The target is the ribosomal silencing factor RsfS from Chlorobiaceae.

Target sequence: MPAKKKETAAAPKKAPAEKAAPKKAAPVKVAAKRAPAKKAAVREVDVAELLARRAAELTLEKKCEEVRILDVRALTTMTDFFVIVTADSDRKARAAADHVLEALREDGERPLNIEGMETMRWILLDYVDVVVHIFMPEDRRFYDLESLWSDAAVTTVS

Starting nanobody, numbered sequentially along the chain: EVQLLESGGGLVQPGGSLRLSCAASGRIEEMLKLAWFRQAPGKERELVSEITKGGNTTYADSVKGRFTISRDNSKNTLYLQMNSLKPEDTAVYYCNAKDPGLFPPIDYWGQGTLVTVSS

A model of the two together, with the target as the first chain:
Amino acid sequence: MPAKKKETAAAPKKAPAEKAAPKKAAPVKVAAKRAPAKKAAVREVDVAELLARRAAELTLEKKCEEVRILDVRALTTMTDFFVIVTADSDRKARAAADHVLEALREDGERPLNIEGMETMRWILLDYVDVVVHIFMPEDRRFYDLESLWSDAAVTTVS
Amino acid sequence: EVQLLESGGGLVQPGGSLRLSCAASGRIEEMLKLAWFRQAPGKERELVSEITKGGNTTYADSVKGRFTISRDNSKNTLYLQMNSLKPEDTAVYYCNAKDPGLFPPIDYWGQGTLVTVSS
């Protein structure tokens, strides 16, 4: 009888029955960046960093918890920062997402993509250089993006 | 697409050592994480060790102090030094790389190399 630890990826070679990552109605795709021409020069205040801080602060205004910014500029070309927060109810999650969307629109920022608004368990707001993740507590622990991106410099916003 | 090819497996007596290599067709320094997994007959695949882009390593409890993961970016190769081998280390060992160029990151897997620890 096979007793196995889960550690899976989509479409591996023909290893014995791999467990796929469990899914909830979570976002399945973020727009892939083609080889961007952006330079990794981060010696000065970055516009993306300011946007990440702004988004994080907006979620805090709606009482989101464990508000963190992950600096992934050295790790991927897909985006510059993740903003990861916890909202402990559907209503709080919706309020936080709506607040971020509205406030950033007034600032002239529109998201490229929005995922997860129908379930409120994992909402993703893709502002290209910043991706905002609003999680219910259980979903945040399950997907554990912070462990996946453990090399990222983390800022806690309070 | 990145191709991964493991080598260095074989038959070894308990207490012995082996060094596994994983040659990559793409630049391993760009990967978010590199890892070794193993799968013993009738068991699920399990994480043995991983090394992050920044060089941080982790090990399964069953191999701590005996196994060492390392990489050589110039040779595009990931290694697993396995010392003090035990019969329970018998498994097919797989190389894994997580490419951060997509979200969620994509896993690449090697074909595996068999390690048999037998008295």

Every structure and binding outcome here is a computed prediction, and none has been measured.

## Mutant 1: Thr52Ser

Thr52Ser, in the binder's CDR2, increases predicted affinity and becomes the baseline. Both threonine and serine hydrogen-bond to target Asp151, so the mutation removes a methyl group while preserving the interaction. The binder shifts on the target. A smaller side chain may let the loop settle more comfortably, but the contact itself does not explain the gain.

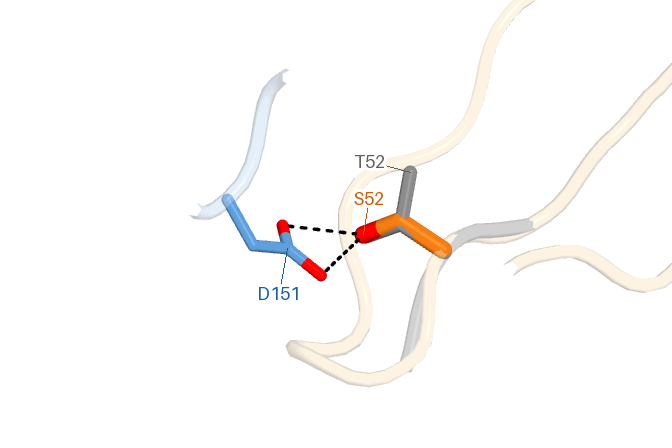
Thr52Ser beside target Asp151, with the old binder laid onto the new pose, the old side chain gray, the new one orange and the target blue. Here and below, any dashes link polar atoms that lie close in one sampled model; a bond that most other predictions lack is treated as absent in the text.

## Mutant 2: Leu32Trp

With Leu32Trp in CDR1, predicted affinity decreases sharply, so the baseline stands. Leucine packs against a hydrophobic patch formed by target Leu75, Leu148 and Trp149, whereas the mutant cannot be placed reliably on the target. Tryptophan is also hydrophobic, which suggests that its large, rigid ring is the problem.

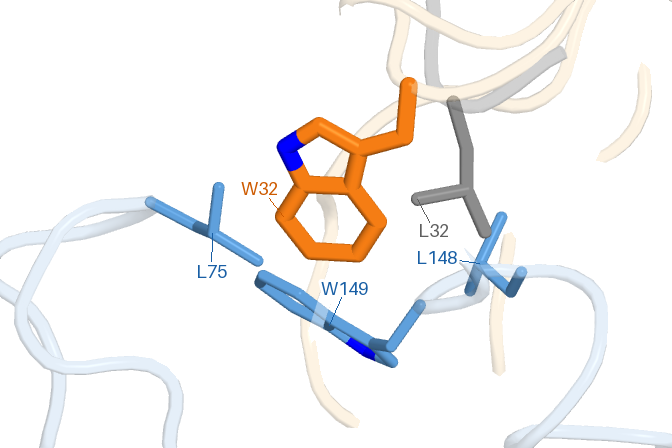
Leu32Trp with target Leu75, Leu148 and Trp149.

## Mutant 3: Gly101Thr

The CDR3 mutation Gly101Thr comes out ahead in the prediction and is carried forward. Glycine only grazes target Met78, and threonine only grazes target Thr76 and Met78. The binder moves, and its Asn56 loses a hydrogen bond to target Asp151. These contacts hardly account for an improvement, though threonine may restrain a loop that glycine leaves flexible.

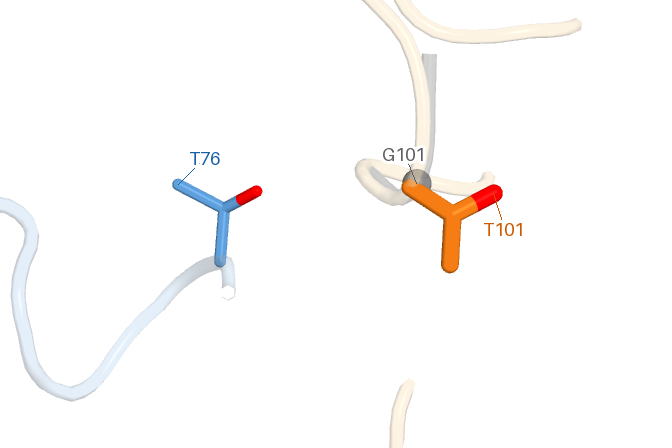
Gly101Thr near target Thr76, with the old binder laid onto the new pose.

## Mutant 4: Lys33Arg and Ser52Gly

Combining Lys33Arg in CDR1 with Ser52Gly in CDR2 is expected to give a much weaker binder, and neither is kept. In the baseline, binder Lys33 lies against target Leu148 and hydrogen-bonds to target Ser150 and the Ser147 backbone, while binder Ser52 bonds to target Asp151. The mutant has no dependable binding mode. Glycine removes a hydroxyl and arginine changes the hydrogen-bonding geometry, so either could be responsible.

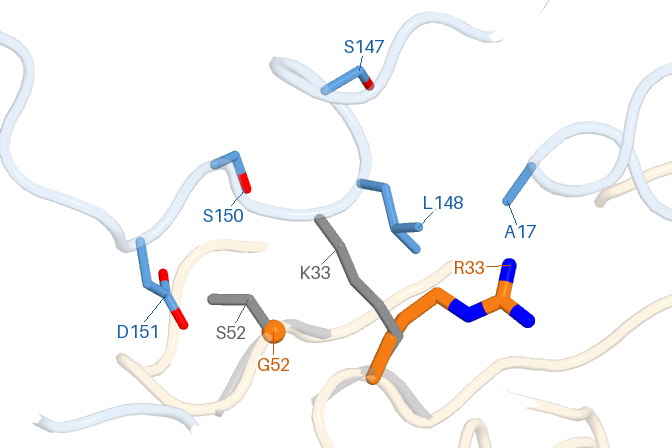
Lys33Arg and Ser52Gly overlaid on the earlier pose, with target Ser147, Leu148, Ser150 and Asp151.

## Mutant 5: Pro100Asn and Pro105Ile

Pro100Asn and Pro105Ile, both in CDR3, together fall far behind in the prediction and are dropped. Binder Pro100 rests on target Trp149 and makes a backbone hydrogen bond to target Thr76, while binder Pro105 packs against target Leu148 and Trp149. Without them, the binder's placement is uncertain. Proline restricts the backbone, so one or both may hold the loop in shape.

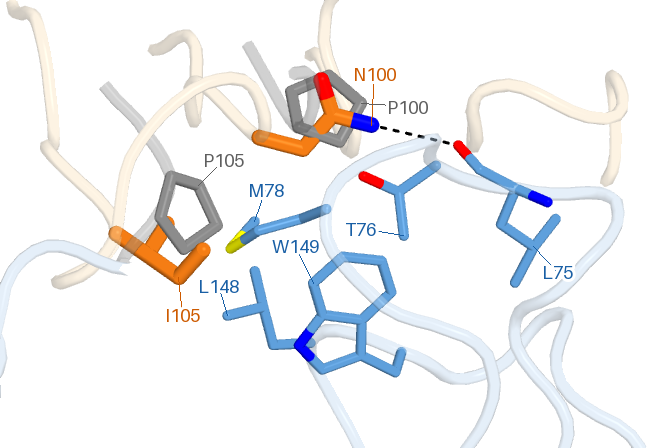
Pro100Asn and Pro105Ile with target Leu75, Thr76, Met78, Leu148 and Trp149.

## Mutant 6: Gly54Leu

Gly54Leu in CDR2 leaves predicted affinity about the same and is not adopted. Leucine keeps the backbone hydrogen bond to target Asp151 and adds packing against target Leu75 and Asp151. As the binder shifts, its Asn56 gains a bond to Asp151, and its Lys53 switches from the backbone of target Ala74 to that of Leu75. However, binder Leu32 loses target Leu75 and binder Pro105 loses target Trp149, so gains and losses plausibly cancel.

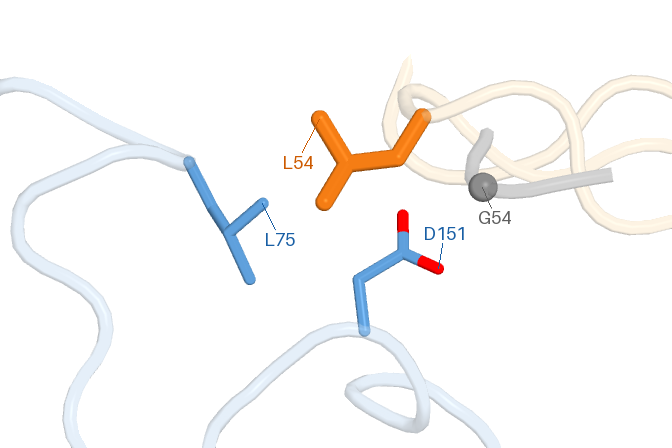
Gly54Leu with target Leu75 and Asp151.

## Mutant 7: Gly54Ser and Asn56Thr

The CDR2 pair Gly54Ser and Asn56Thr comes out roughly level in the prediction, leaving the baseline in place. In a shifted pose, Ser54 retains the backbone bond to target Asp151 and adds a side-chain hydrogen bond and packing there. Binder Asn56 only brushes that aspartate, and Thr56 makes no consistent contact. Extra bonding to Asp151 seems to bring no net benefit in this combination.

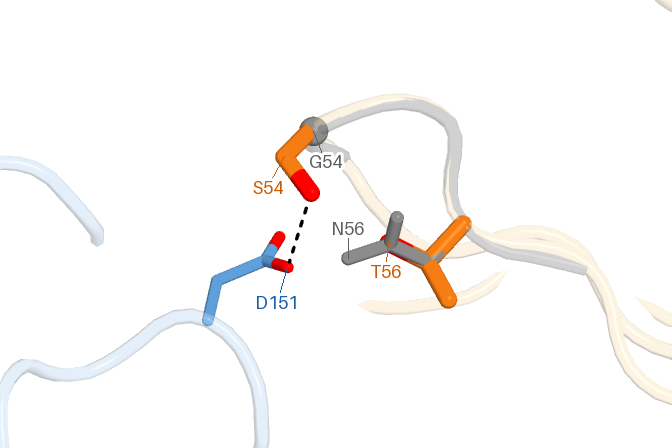
Gly54Ser and Asn56Thr around target Asp151, with the old binder laid onto the new pose.

## Mutant 8: Leu32Asp and Asp107Asn

When Leu32Asp in CDR1 accompanies Asp107Asn in CDR3, predicted affinity decreases greatly, and both are discarded. No convincing complex emerges. Binder Asp107 has no stable target contact, whereas Leu32 sits against target Leu75, Leu148 and Trp149. Burying a carboxylate among nonpolar groups is costly, making Leu32Asp the likelier cause, although the pair does not isolate it.

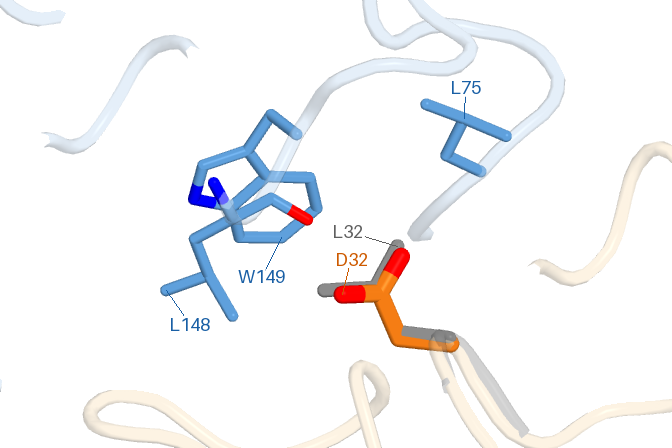
Leu32Asp overlaid on the earlier pose, with target Leu75, Leu148 and Trp149.

## Mutant 9: Lys98Arg and Pro100Ile

The mutant carrying Lys98Arg and Pro100Ile in CDR3 is expected to be a far weaker binder and is set aside. Baseline Lys98 packs against target Leu148, and Pro100 engages target Thr76 and Trp149. The new contacts are too uncertain to read. This second large loss on replacing Pro100 hints that its ring matters, but each replacement comes with another mutation.

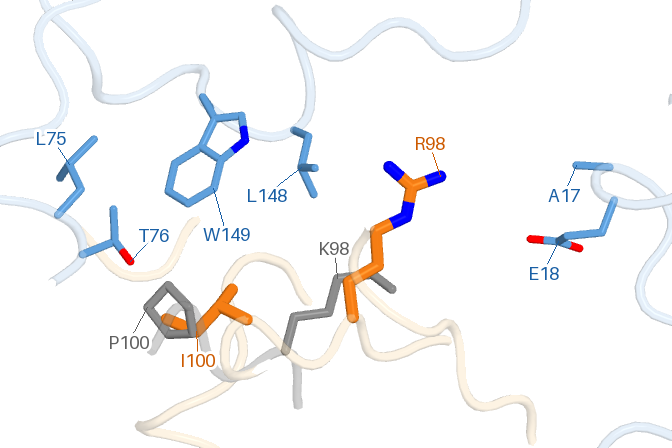
Lys98Arg and Pro100Ile with target Leu75, Thr76, Leu148 and Trp149.

## Mutant 10: Leu32Ile and Gly54Leu

Leu32Ile in CDR1 and Gly54Leu in CDR2 together increase predicted affinity, and both enter the baseline. Ile32 holds target Leu75, Leu148 and Trp149, while Leu54 adds packing against target Leu75 and Asp151. The pose shifts, and binder Lys53, Asn56 and Pro105 change contacts as in mutant 6. Binder Pro104 also gains target Trp122, and Pro100 loses its bond to target Thr76.

Since Gly54Leu alone is neutral, isoleucine appears to make the difference, at least alongside Leu54. Its different branching may preserve the contact with target Leu75 that Leu32 loses in that setting.

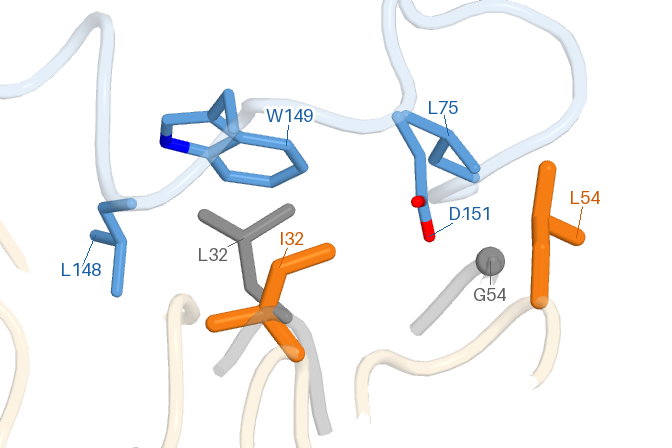
Leu32Ile and Gly54Leu with target Leu75, Leu148, Trp149 and Asp151.

## Mutant 11: Leu54Asp and Phe103Trp

Leu54Asp in CDR2 with Phe103Trp in CDR3 comes out far behind in the prediction, and the baseline holds. Binder Leu54 contacts target Leu75 and Asp151, while Phe103 lies against target Met78, Phe82, Trp122, Leu124 and His133. The mutant finds no well-defined position. The new aspartate could repel target Asp151, the tryptophan could be too bulky, or both.

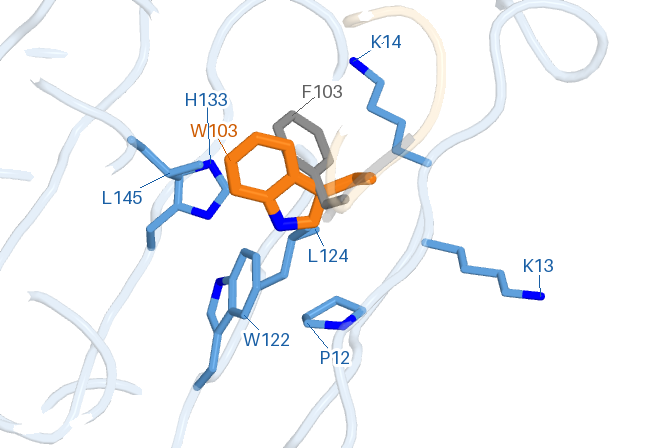
Phe103Trp overlaid on the earlier pose, with target residues including Trp122, Leu124, His133 and Leu145.

## Mutant 12: Leu54Lys and Leu102Phe

With Leu54Lys in CDR2 and Leu102Phe in CDR3, predicted affinity decreases, and neither is retained. Lys54 adds a hydrogen bond to the backbone of target Asp151 but gives up target Leu75. Binder Leu102 has no lasting contact here, and phenylalanine merely skims target Met78.

In the shifted pose, binder Pro100 regains its bond to target Thr76, but Asn56 loses target Asp151 and Pro104 loses target Trp122 and Tyr143. The lost packing may outweigh the new polar contacts.

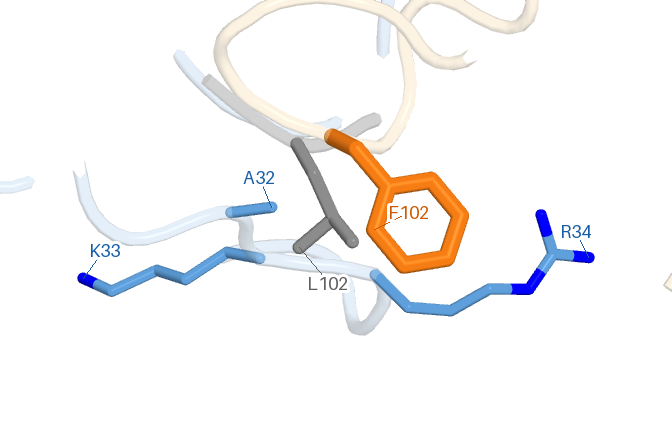
Leu102Phe with target Ala32, Lys33 and Arg34, the old binder laid onto the new pose.

## Mutant 13: Phe103Ser and Pro104Leu

The neighbouring CDR3 mutations Phe103Ser and Pro104Leu are expected to make a much stronger binder, which becomes the baseline. Of phenylalanine's broad contacts, Ser103 keeps only target Trp122. Leu104 packs against target Trp122 and Tyr143, as proline does.

The new contacts appear nearby as the binder shifts. Its Pro100 reaches target Met78, and its previously unengaged Leu102 now packs against target Met78, Thr79, Phe82 and Val131, with a backbone hydrogen bond to target His133. Removing a bulky ring and a backbone constraint may let the loop seat Leu102 on this largely hydrophobic surface.

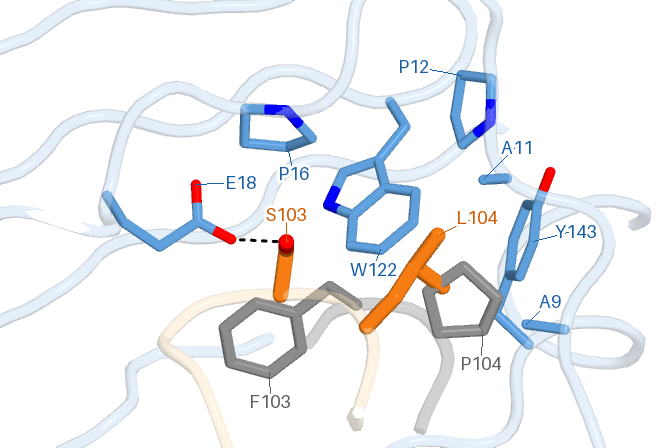
Phe103Ser and Pro104Leu with target residues including Trp122 and Tyr143.

## Mutant 14: Ile32Leu and Thr101Lys

Ile32Leu in CDR1 plus Thr101Lys in CDR3 decreases predicted affinity steeply, so the baseline is unchanged. The pose moves, and Leu32 keeps target Leu148 and Trp149 but loses Leu75, echoing mutant 6. Binder Thr101 lightly touches target Met78, Phe82 and Trp149, while lysine grazes only Met78 and Trp149. Both the lost packing and a charge near nonpolar residues could contribute.

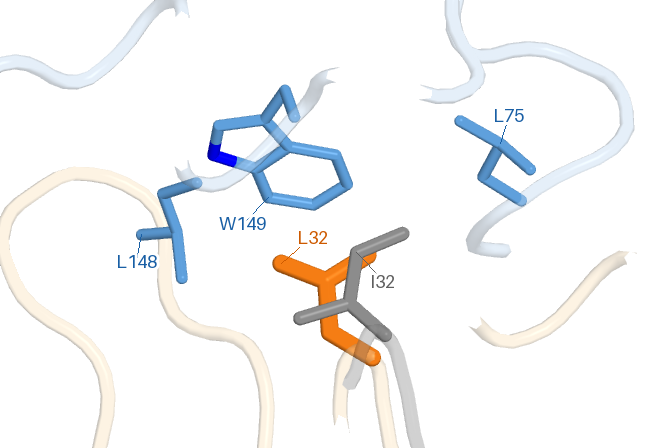
Ile32Leu with target Leu75, Leu148 and Trp149.

## Mutant 15: Leu102Met and Pro105Val

Leu102Met and Pro105Val in CDR3 put the mutant far behind in the prediction and are not kept. Met102 retains only target Met78, losing Thr79, Phe82, Val131 and the bond to His133. Val105 still meets target Leu148, but the binder shifts and its Leu104 loses target Tyr143. Branched leucine may fit better than flexible methionine, though removing the proline could also disturb the loop.

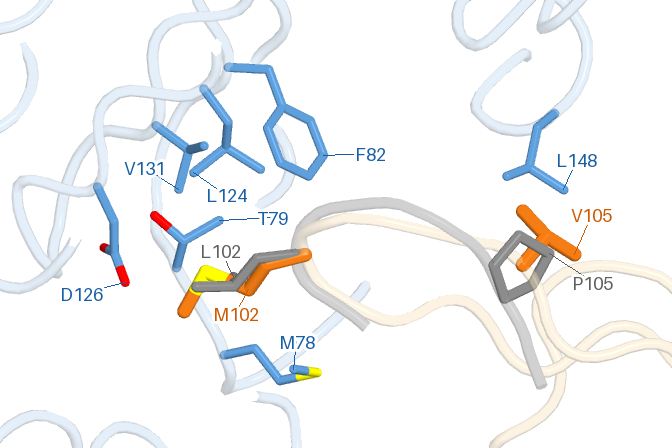
Leu102Met and Pro105Val with target residues including Met78, Thr79, Phe82, Val131 and Leu148.

## Mutant 16: Leu104Pro

The CDR3 reversion Leu104Pro is expected to be a much weaker binder, so leucine stays. Position 104 leaves target Trp122 and Tyr143 for Thr8, Ala10 and Pro27 in the target's N-terminal stretch. In the altered pose, binder Pro100 loses target Met78, and Leu102 loses target Met78 and Thr79. Ser103 without Leu104 therefore cannot match mutant 13, probably because proline prevents the same loop shape.

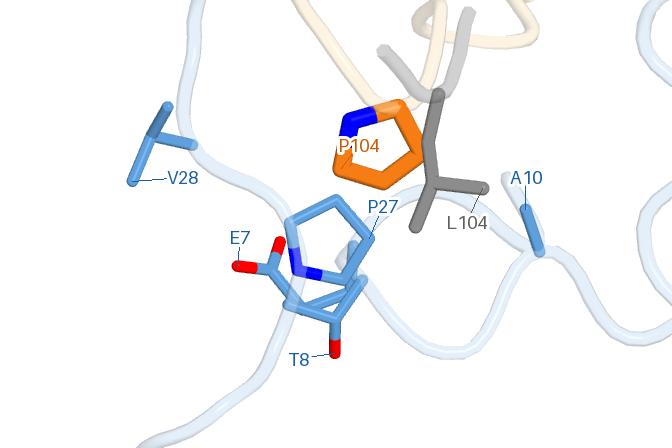
Leu104Pro with target Glu7, Thr8, Ala10, Pro27 and Val28, the old binder laid onto the new pose.

## Mutant 17: Ser103Ala

After Ser103Ala in CDR3, predicted affinity is essentially unchanged, and the baseline keeps serine. Although the binder shifts, alanine packs against target Trp122 just as serine does. The hydroxyl thus appears dispensable.

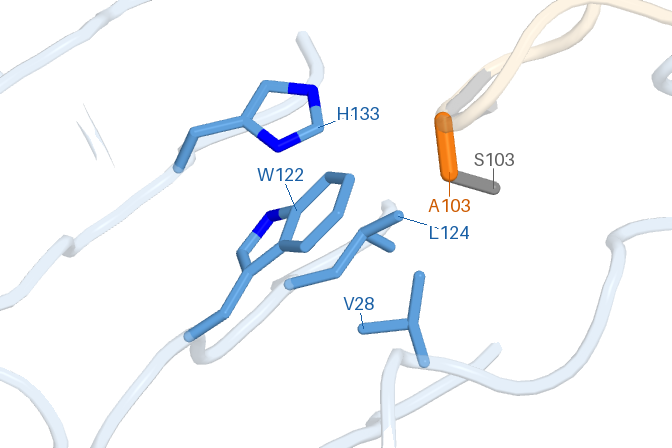
Ser103Ala with target Val28, Trp122, Leu124 and His133, the old binder laid onto the new pose.

## Mutant 18: Ser103Lys and Asp107Ser

Ser103Lys and Asp107Ser, both in CDR3, about tie with the baseline in the prediction and are not adopted. With a shift in pose, Lys103 packs against target Trp122 and Leu124 and forms a salt bridge with target Glu115. Neither residue at binder position 107 makes a persistent contact. The cost of desolvating and ordering lysine may offset its new interactions.

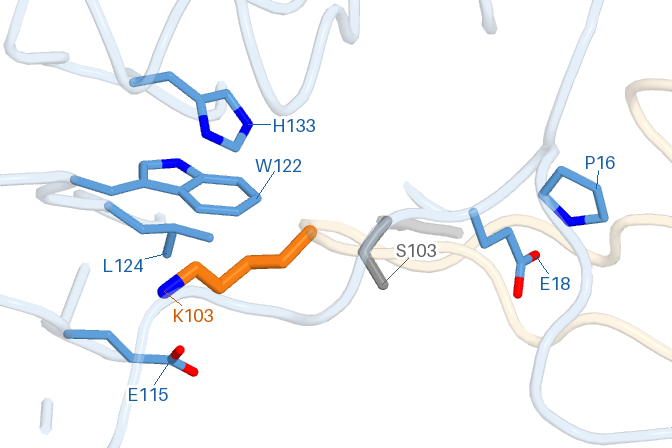
Ser103Lys with target residues including Glu115, Trp122, Leu124 and His133.

## The final design

The best design is mutant 13, which carries Leu32Ile, Thr52Ser, Gly54Leu, Gly101Thr, Phe103Ser and Pro104Leu. It is expected to be a far stronger binder than the starting nanobody, and its interface is predicted with confidence.

Final sequence: EVQLLESGGGLVQPGGSLRLSCAASGRIEEMIKLAWFRQAPGKERELVSEISKLGNTTYADSVKGRFTISRDNSKNTLYLQMNSLKPEDTAVYYCNAKDPTLSLPIDYWGQGTLVTVSS

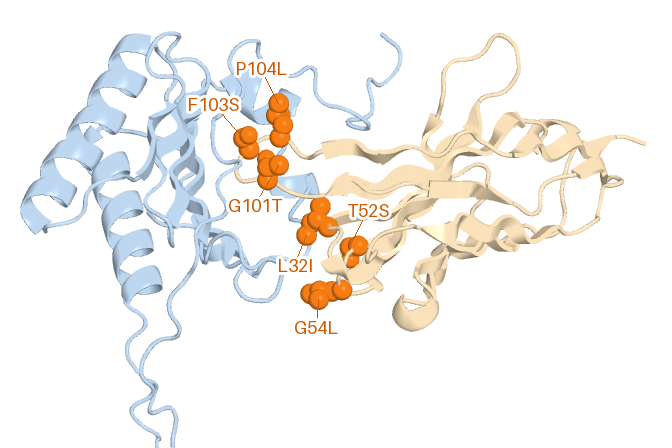
The final complex, with the target pale blue, the binder pale orange and side chains that differ from the start as orange spheres.

## What the predictions favor for RsfS

The predictions favor medium-sized aliphatic side chains against target Leu75, Leu148 and Trp149. Binder Ile32 spans this patch, supported by Leu54, Pro100, Pro105 and the lysines at 33, 53 and 98. At its polar edge, binder Lys33 hydrogen-bonds to target Ser147 and Ser150. Target Asp151 is held by binder Ser52, Asn56 and the backbone at 53 and 54, with serine preferred to threonine at 52.

In CDR3, they favor threonine over glycine at 101, Leu102 against target Met78, Thr79, Phe82 and Val131, and Leu104 against target Trp122 and Tyr143. With Leu104 present, binder position 103 accepts serine, alanine or lysine. Extra polar contacts from 54 or 103 show no clear predicted benefit.

The clearest binder changes to avoid are tryptophan at 32 and proline at 104 beside Ser103. Paired mutations argue less directly against charges at 32, 54 or 101, tryptophan at 103, glycine at 52, and replacing Lys33, Lys98, Pro100, Leu102 or Pro105.